# Mutating a minibinder against Immunity protein 7

The target was Immunity protein 7 from Micromonosporaceae.

Target sequence: MDREFLIGAAEPDGKPDLAELVRDLTEVLGFELAELPDQEMFHGGDDTGHAWLKPGWRDPDEPYPSHPYQLDIAYPSGPELPYLNGLFDRLHALGRYRLIMLINGDCVRSTHFPCDEW

Starting binder: LSNKEWRKIASILKSIVKRYFAKKIKENGGKGAEELRVKMFKVIDIVQDKFLEVKLEVQRLQQ

This is the structural model for those sequences.
């Protein structure tokens, strides 16, 4: 099972501020994300699951340029879809991100990029 | 291959890596799980980068 979010700034010209994104994800996920030494990668987990935040693919094709960060979710202990939908909704409610939710490589939900174009 | 197909193959490769490390964590009875998760993520990152290189090279050669 492959579960990920592609994350960009809601403003079309913007890239999310990484420190702000890490803080927002900490609040939404409910656990701290620790930076890996010498890497722009953050990871953490608890009983509900584990997460990794990193720069996304440097693919020149949309939607990767407009969603420069990737959040990988692994080992959720509960029902996956309610867990992922809750994360999506809470992140979206902050009002500063554009989001794509991917399950097994398929676009399931997106705030800005139409999943029909995936 | 379409972009959708390339993305699907990449997802399958990541899932294989995730299954391998989940098995290793279980075999160790959870001992060293955090170190194994870090290794898993590093391997996934390498796989994604190499796969993108292959995708872009194939697309360039098809031009």
């Amino acid at each position: 099972m492959d579960r990920e979010f592609l994350i960009g700034a809601a403003e079309p010209d913007g890239k999310p501020d990484l420190a702000e994104l890490v803080r927002d994800l900490t609040e939404v996920l409910g656990f701290e994300l620790a930076e890996l030494p010498d890497q722009e990668m953050f990871h953490g987990g608890d009983d509900t699951g584990h997460a990794w935040l990193k720069p996304g693919w440097r693919d020149p094709d949309e939607p990767y340029p407009s969603h420069p960060y990737q959040l990988d979710i692994a080992y959720p202990s509960g029902p996956e879809l309610p867990y992922l939908n809750g994360l999506f909704d809470r992140l979206h409610a902050l009002g500063r991100y554009r989001l794509i939710m991917l399950i097994n490589g398929d676009c399931v939900r997106s705030t800005h990029f139409p999943c029909d174009e995936w | 291959l379409s972009n959708k197909e390339w993305r699907k193959i990449a997802s399958i490769l990541k899932s294989i890596v995730k299954r391998y490390f989940a098995k290793k964590i279980k075999e160790n009875g959870g001992k060293g799980a955090e170190e194994l998760r870090v290794k898993m993520f590093k391997v996934i990152d390498i796989v994604q980068d190499k796969f993108l290189e292959v995708k872009l090279e194939v697309q360039r050669l098809q031009q």

All structures and changes in binding were computed, not measured.

## Ala10 to Gln and Ser15 to Pro

The mutant with Ala10 to Gln and Ser15 to Pro in helix 1, set against the starting design, was predicted to be a roughly equivalent binder. Gln10 lay against target Trp57 as alanine had, and Pro15 made fuller contact with target Asp2 and Asn104. Binder Ser11 and Lys8 lost hydrogen bonds to those two residues, so gains and losses may have cancelled. The starting design remained the current lead.

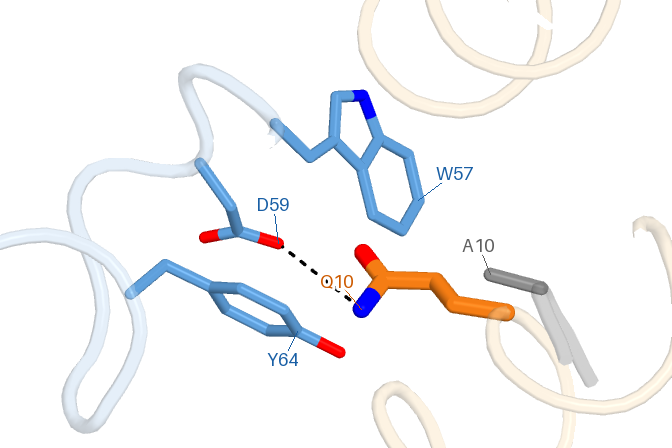
Ala10 to Gln, with the old binder laid onto the new pose, the old side chain gray, the new one orange, and target Trp57, Asp59 and Tyr64 blue. Dashes in these pictures mark polar contacts in a single prediction; the text goes by what most predictions agree on, which may be fewer bonds.

## Asp49 to Glu and Leu52 to Glu

With Asp49 to Glu and Leu52 to Glu in helix 2, the modelled interaction lost strength against the current lead. Position 49 made little contact either way. Leu52 had covered target Trp57, Arg58 and Asp59, whereas Glu52 rested only on Trp57 and hydrogen-bonded to the Arg58 backbone. A carboxylate probably suited this acidic loop less than a hydrophobic side chain did. Neither mutation was kept.

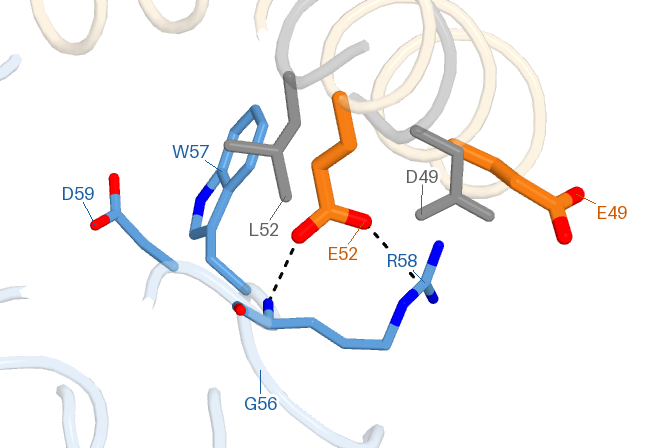
Leu52 to Glu and Asp49 to Glu, with target Trp57, Arg58 and Asp59.

## Ser11 to Phe and Phe41 to His

The mutant combining Ser11 to Phe in helix 1 with Phe41 to His in helix 2 was predicted to bind more strongly than the current lead. Phe11 gave up serine's hydrogen bonds and laid its ring against target Asp2, Asn104 and Gly105. His41 retained the contact with target Trp52, added Met41 and Asp72, and hydrogen-bonded to Lys54. Either site could have supplied the gain, and both mutations were carried forward.

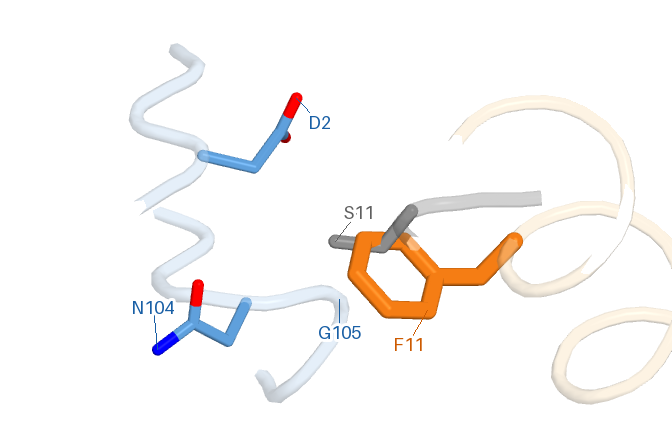
Ser11 to Phe, with target Asp2, Asn104 and Gly105.

## Arg7 to Glu, Gln48 to Val and Asp49 to Arg

After Arg7 to Glu, Gln48 to Val and Asp49 to Arg, binding was expected to decrease sharply relative to the current lead. No reliable pose emerged, so the new contacts were unknown. From helix 1, Arg7 had donated hydrogen bonds to the backbone of target Glu62 and Glu117, which a glutamate side chain could not do. That was one plausible cause, though Gln48 had also engaged target Trp57. The mutant was discarded.

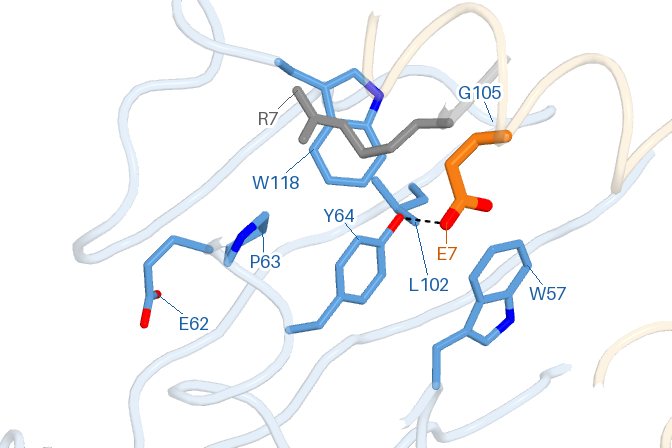
Arg7 to Glu, with target Glu62, Pro63, Tyr64 and Trp118.

## Phe11 to Leu, Lys42 to Phe and Leu52 to Lys

Phe11 to Leu, Lys42 to Phe and Leu52 to Lys gave a much weaker predicted binder than the current lead. Leu11 reached target Trp118 but left Asp2 and Asn104. In helix 2, Phe42 lost lysine's contact with target Gln39, and Lys52 only grazed the loop that leucine had covered. Packing losses at several sites may have added up, and all three mutations were dropped.

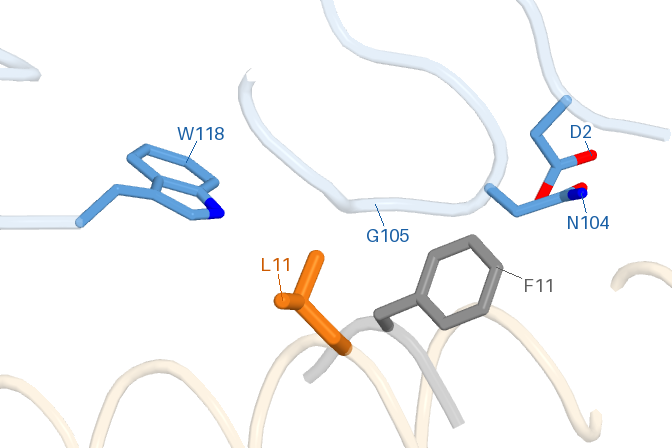
Phe11 to Leu, with target Asp2, Asn104, Gly105 and Trp118.

## Phe11 to Glu, Asp45 to Arg and Leu52 to Phe

With Phe11 to Glu, Asp45 to Arg and Leu52 to Phe, the computed interaction lost strength against the current lead. Glu11 brought negative charge close to target Glu4, and reversing the charge at position 45 in helix 2 removed a salt bridge to target Lys54. Phe52 lay against target Asp59 and Pro60 but missed Trp57. Poorer charge matching probably contributed, and the lead was unchanged.

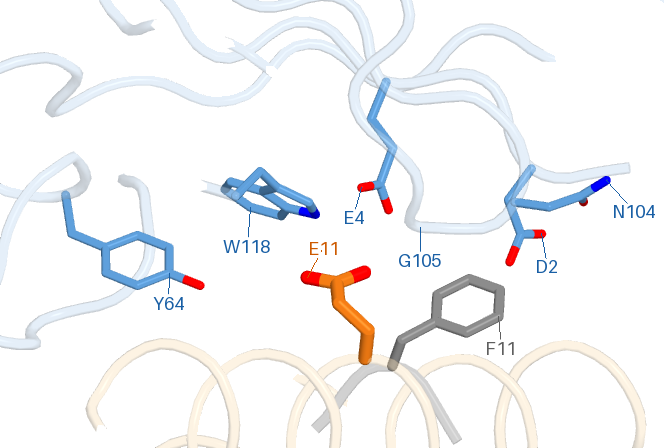
Phe11 to Glu, with target Asp2, Glu4, Gly105 and Trp118.

## Glu34 to Leu and Gln48 to Glu

The mutant carrying Glu34 to Leu and Gln48 to Glu, both in helix 2, was predicted to bind more strongly than the current lead. Glu34 had touched only target His43, while Leu34 also reached His50 and Trp52. Glu48 preserved glutamine's packing and backbone hydrogen bond with target Trp57. The contacts suggested a benefit from placing a nonpolar side chain among aromatic rings, although neither mutation was tested alone. Both joined the lead.

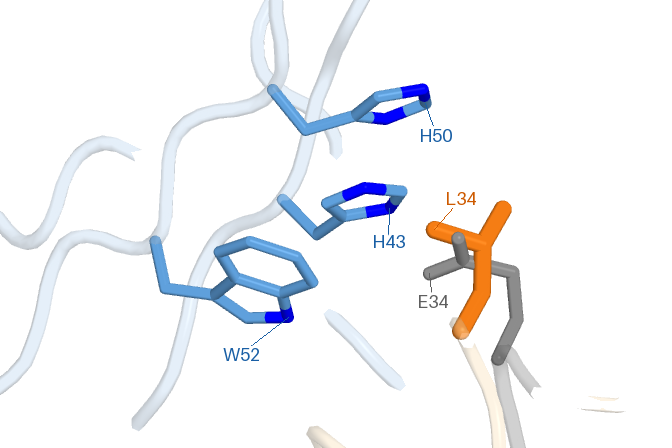
Glu34 to Leu, with target His43, His50 and Trp52.

## Arg7 to Leu and Glu48 to Asp

Following Arg7 to Leu and Glu48 to Asp, binding was expected to fall far below that of the current lead. Leu7 still lay against target Pro63, Tyr64 and Trp118, but lacked arginine's hydrogen bonds to the target backbone. The shorter Asp48 likewise touched target Trp57 without the hydrogen bond. Because packing survived at both sites, the missing polar contacts were the likelier cause. Neither mutation was retained.

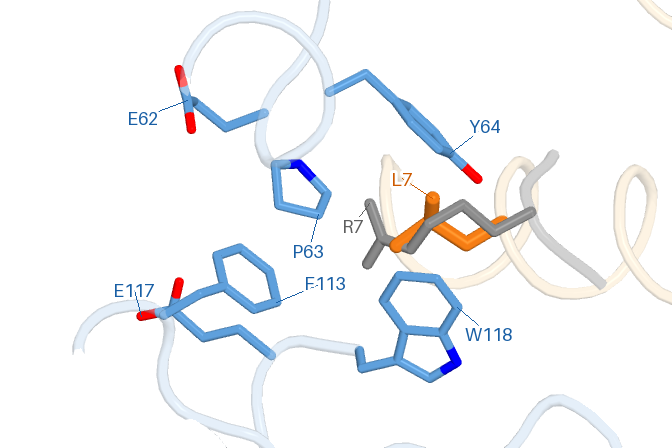
Arg7 to Leu, with target Glu62, Tyr64, Glu117 and Trp118.

## Phe11 to Leu and Glu48 to Pro

Set against the current lead, the mutant with Phe11 to Leu and Glu48 to Pro was modelled as a far weaker binder. Leu11 exchanged target Asn104 for Trp118. Pro48 lost the backbone hydrogen bond to target Trp57, and binder Phe51 also came off that ring. Proline, which has no backbone amide hydrogen, may have distorted this stretch of helix 2. The mutant was set aside.

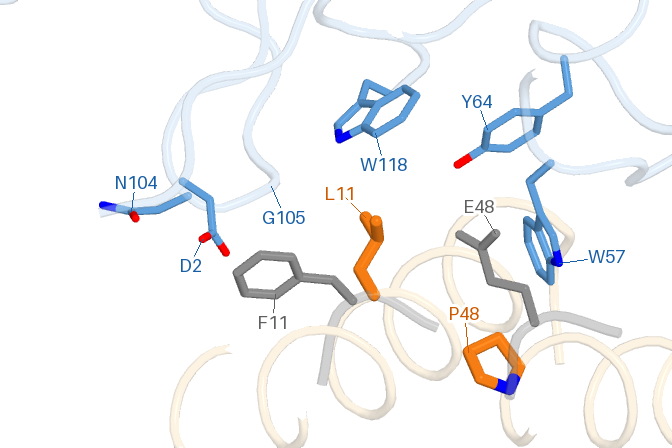
Phe11 to Leu and Glu48 to Pro, with target Trp57, Asn104, Gly105 and Trp118.

## Arg7 to Lys and Leu56 to Ala

With Arg7 to Lys and Leu56 to Ala, the predicted interaction weakened greatly against the current lead. Lys7 kept the positive charge but touched only target Trp118, losing the hydrogen bonds and the contacts with Pro63 and Tyr64. Leu56, late in helix 2, had merely brushed target Pro60. This suggested that arginine's flat, hydrogen-bonding guanidinium group mattered beyond its charge. The lead stayed in place.

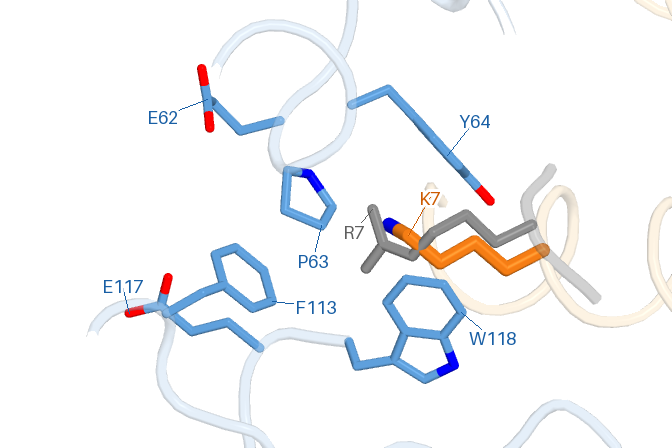
Arg7 to Lys, with target Glu62, Pro63, Tyr64, Glu117 and Trp118.

## Ile44 to Asn and Lys55 to Ser

The helix 2 mutant with Ile44 to Asn and Lys55 to Ser was predicted to bind much less strongly than the current lead. It could not be placed reliably on the target. Lys55 had formed salt bridges with target Asp59 and Asp61, which neutral serine could not replace. Ile44 had made little target contact, but asparagine might have destabilized the helix. Both mutations were dropped.

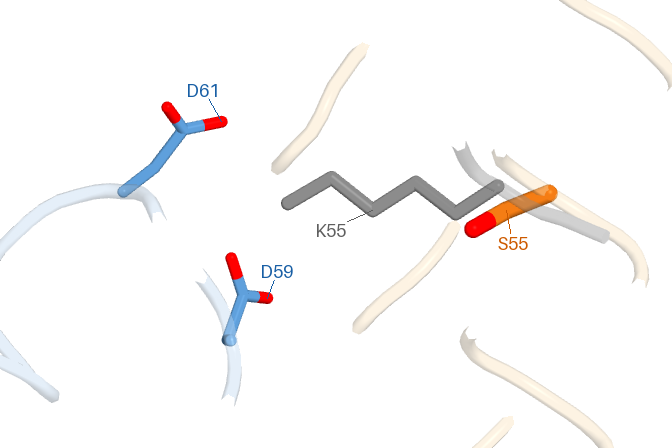
Lys55 to Ser, with target Asp59 and Asp61.

## Phe11 to Gly, Glu48 to Asp and Leu56 to Arg

Once Phe11 to Gly, Glu48 to Asp and Leu56 to Arg were introduced, binding was expected to decrease steeply relative to the current lead. Neither Gly11 nor Arg56 held a stable target contact, and Asp48 again lacked the backbone hydrogen bond to target Trp57. Besides removing packing surface, glycine may have loosened helix 1. None was carried forward.

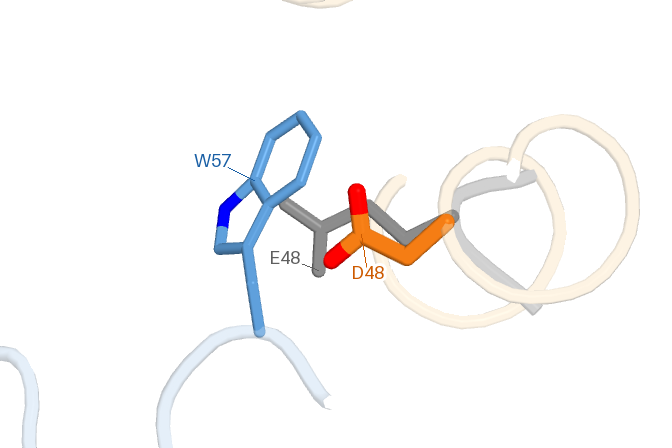
Glu48 to Asp, with target Trp57.

## Phe11 to Met, Arg37 to Gln and Val38 to Pro

Phe11 to Met, Arg37 to Gln and Val38 to Pro produced a binder predicted to be about equivalent to the current lead. Early in helix 2, Gln37 stayed on target Trp52 and traded Ala74 for a hydrogen bond and packing with Tyr75. Pro38 kept target Leu36 and added Met41 and Gln39. Met11 touched target Gly105 and Trp118, as leucine had in much weaker mutants, so those contacts alone did not explain the outcome. The lead was unchanged.

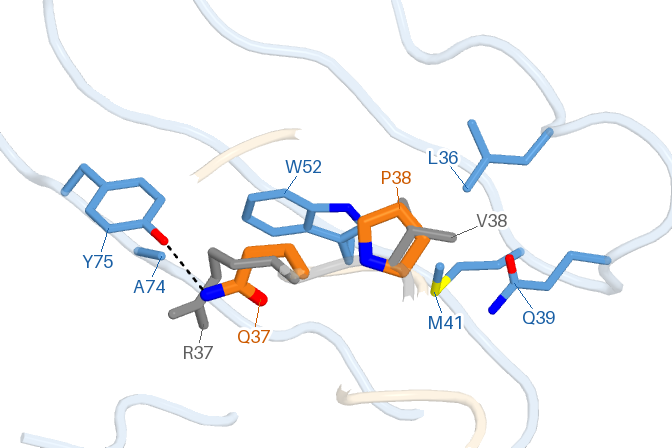
Arg37 to Gln and Val38 to Pro, with target Leu36, Gln39, Trp52 and Tyr75.

## Arg37 to Glu, Val38 to Ile and His41 to Phe

With Arg37 to Glu, Val38 to Ile and His41 to Phe, the modelled interaction gained strength over the current lead. Glu37 hydrogen-bonded to target Trp52 and Tyr75, both suitable donors for a carboxylate. The larger Ile38 reached target Trp52 as well as Leu36. Phe41, a return to the starting residue, replaced histidine's hydrogen bond to target Lys54 with packing. A closer fit around Trp52 probably helped, and all three mutations were kept.

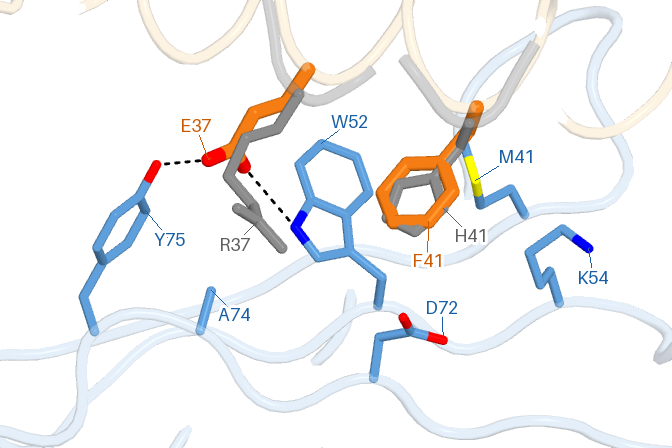
His41 to Phe and Arg37 to Glu, with target Met41, Trp52, Lys54 and Tyr75.

## Ile38 to Asn and Glu48 to Met

The mutant with Ile38 to Asn and Glu48 to Met was predicted to bind about as strongly as the current lead. Asn38 hydrogen-bonded to target Trp52, perhaps offsetting lost packing there and the lost bond from binder Glu37. Met48 preserved both kinds of contact with target Trp57, suggesting that this position did not require a charge. Neither mutation was adopted.

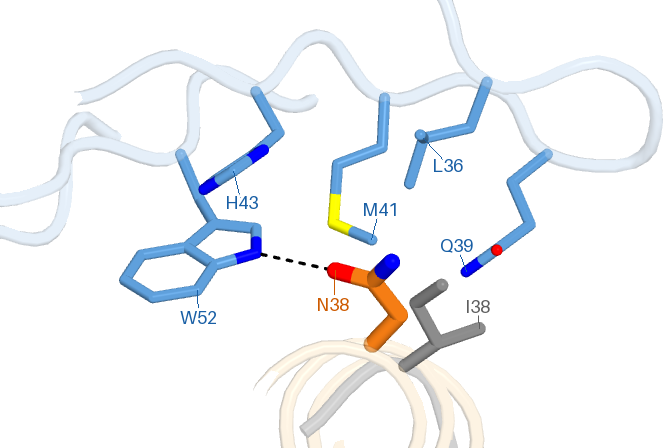
Ile38 to Asn, with target Leu36, His43 and Trp52.

## Lys4 to Phe, Arg7 to Leu and Gln59 to Arg

After Lys4 to Phe, Arg7 to Leu and Gln59 to Arg, binding was expected to drop far below that of the current lead. Early in helix 1, Phe4 gained contact with target Phe113 but lost a hydrogen bond to the Asp116 backbone, and Leu7 again forfeited arginine's hydrogen bonds. A new salt bridge from Arg59, late in helix 2, to target Asp61 apparently could not compensate. The mutant was discarded.

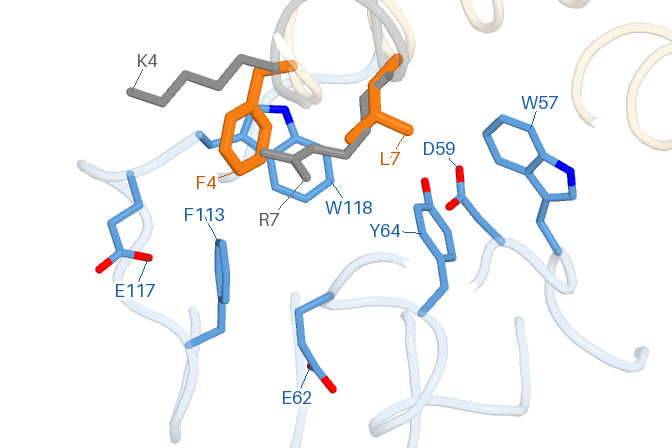
Arg7 to Leu and Lys4 to Phe, with target Glu62, Phe113, Glu117 and Trp118.

## What the predictions favored

The best design carried Ser11 to Phe, Glu34 to Leu, Arg37 to Glu, Val38 to Ile and Gln48 to Glu. It was predicted to bind far more strongly than the start, with a confidently modelled interface.

Final binder: LSNKEWRKIAFILKSIVKRYFAKKIKENGGKGALELEIKMFKVIDIVEDKFLEVKLEVQRLQQ

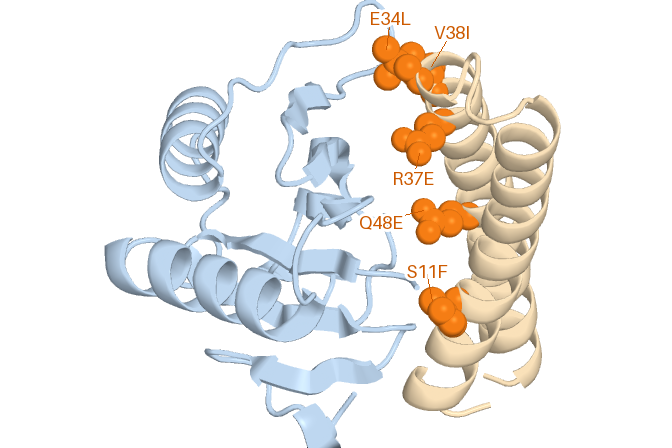
The final complex, with the target pale blue, the binder pale orange and side chains that differ from the start as orange spheres.

Mutations always came in groups, so preferences at single positions remained inferences. On helix 1, the predictions favored arginine at position 7, bonded to the backbone of target Glu62 and Glu117 and resting against Tyr64 and Trp118. They also favored phenylalanine at position 11, with methionine tolerated in one combination. Binder Lys14 and Lys18, never mutated, paired with the target's acidic patch of Asp2, Glu4 and Asp72.

On helix 2, the predictions favored hydrophobic Leu34, Ile38 and Phe41 around target Trp52, with a hydrogen-bond acceptor at position 37, although positions 38 and 41 also accommodated polar residues. Target Trp57 was best served by binder Phe51, Leu52 and a long side chain at position 48, such as Glu, Gln or Met. Binder Asp45 complemented target Lys54, and binder Lys55 complemented target Asp59 and Asp61.

The predictions argued against replacing binder Arg7, even with lysine, replacing Leu52, or losing the salt bridges at positions 45 and 55. They also disfavored combinations containing Leu, Glu or Gly at position 11, or Asp, Val or Pro at position 48.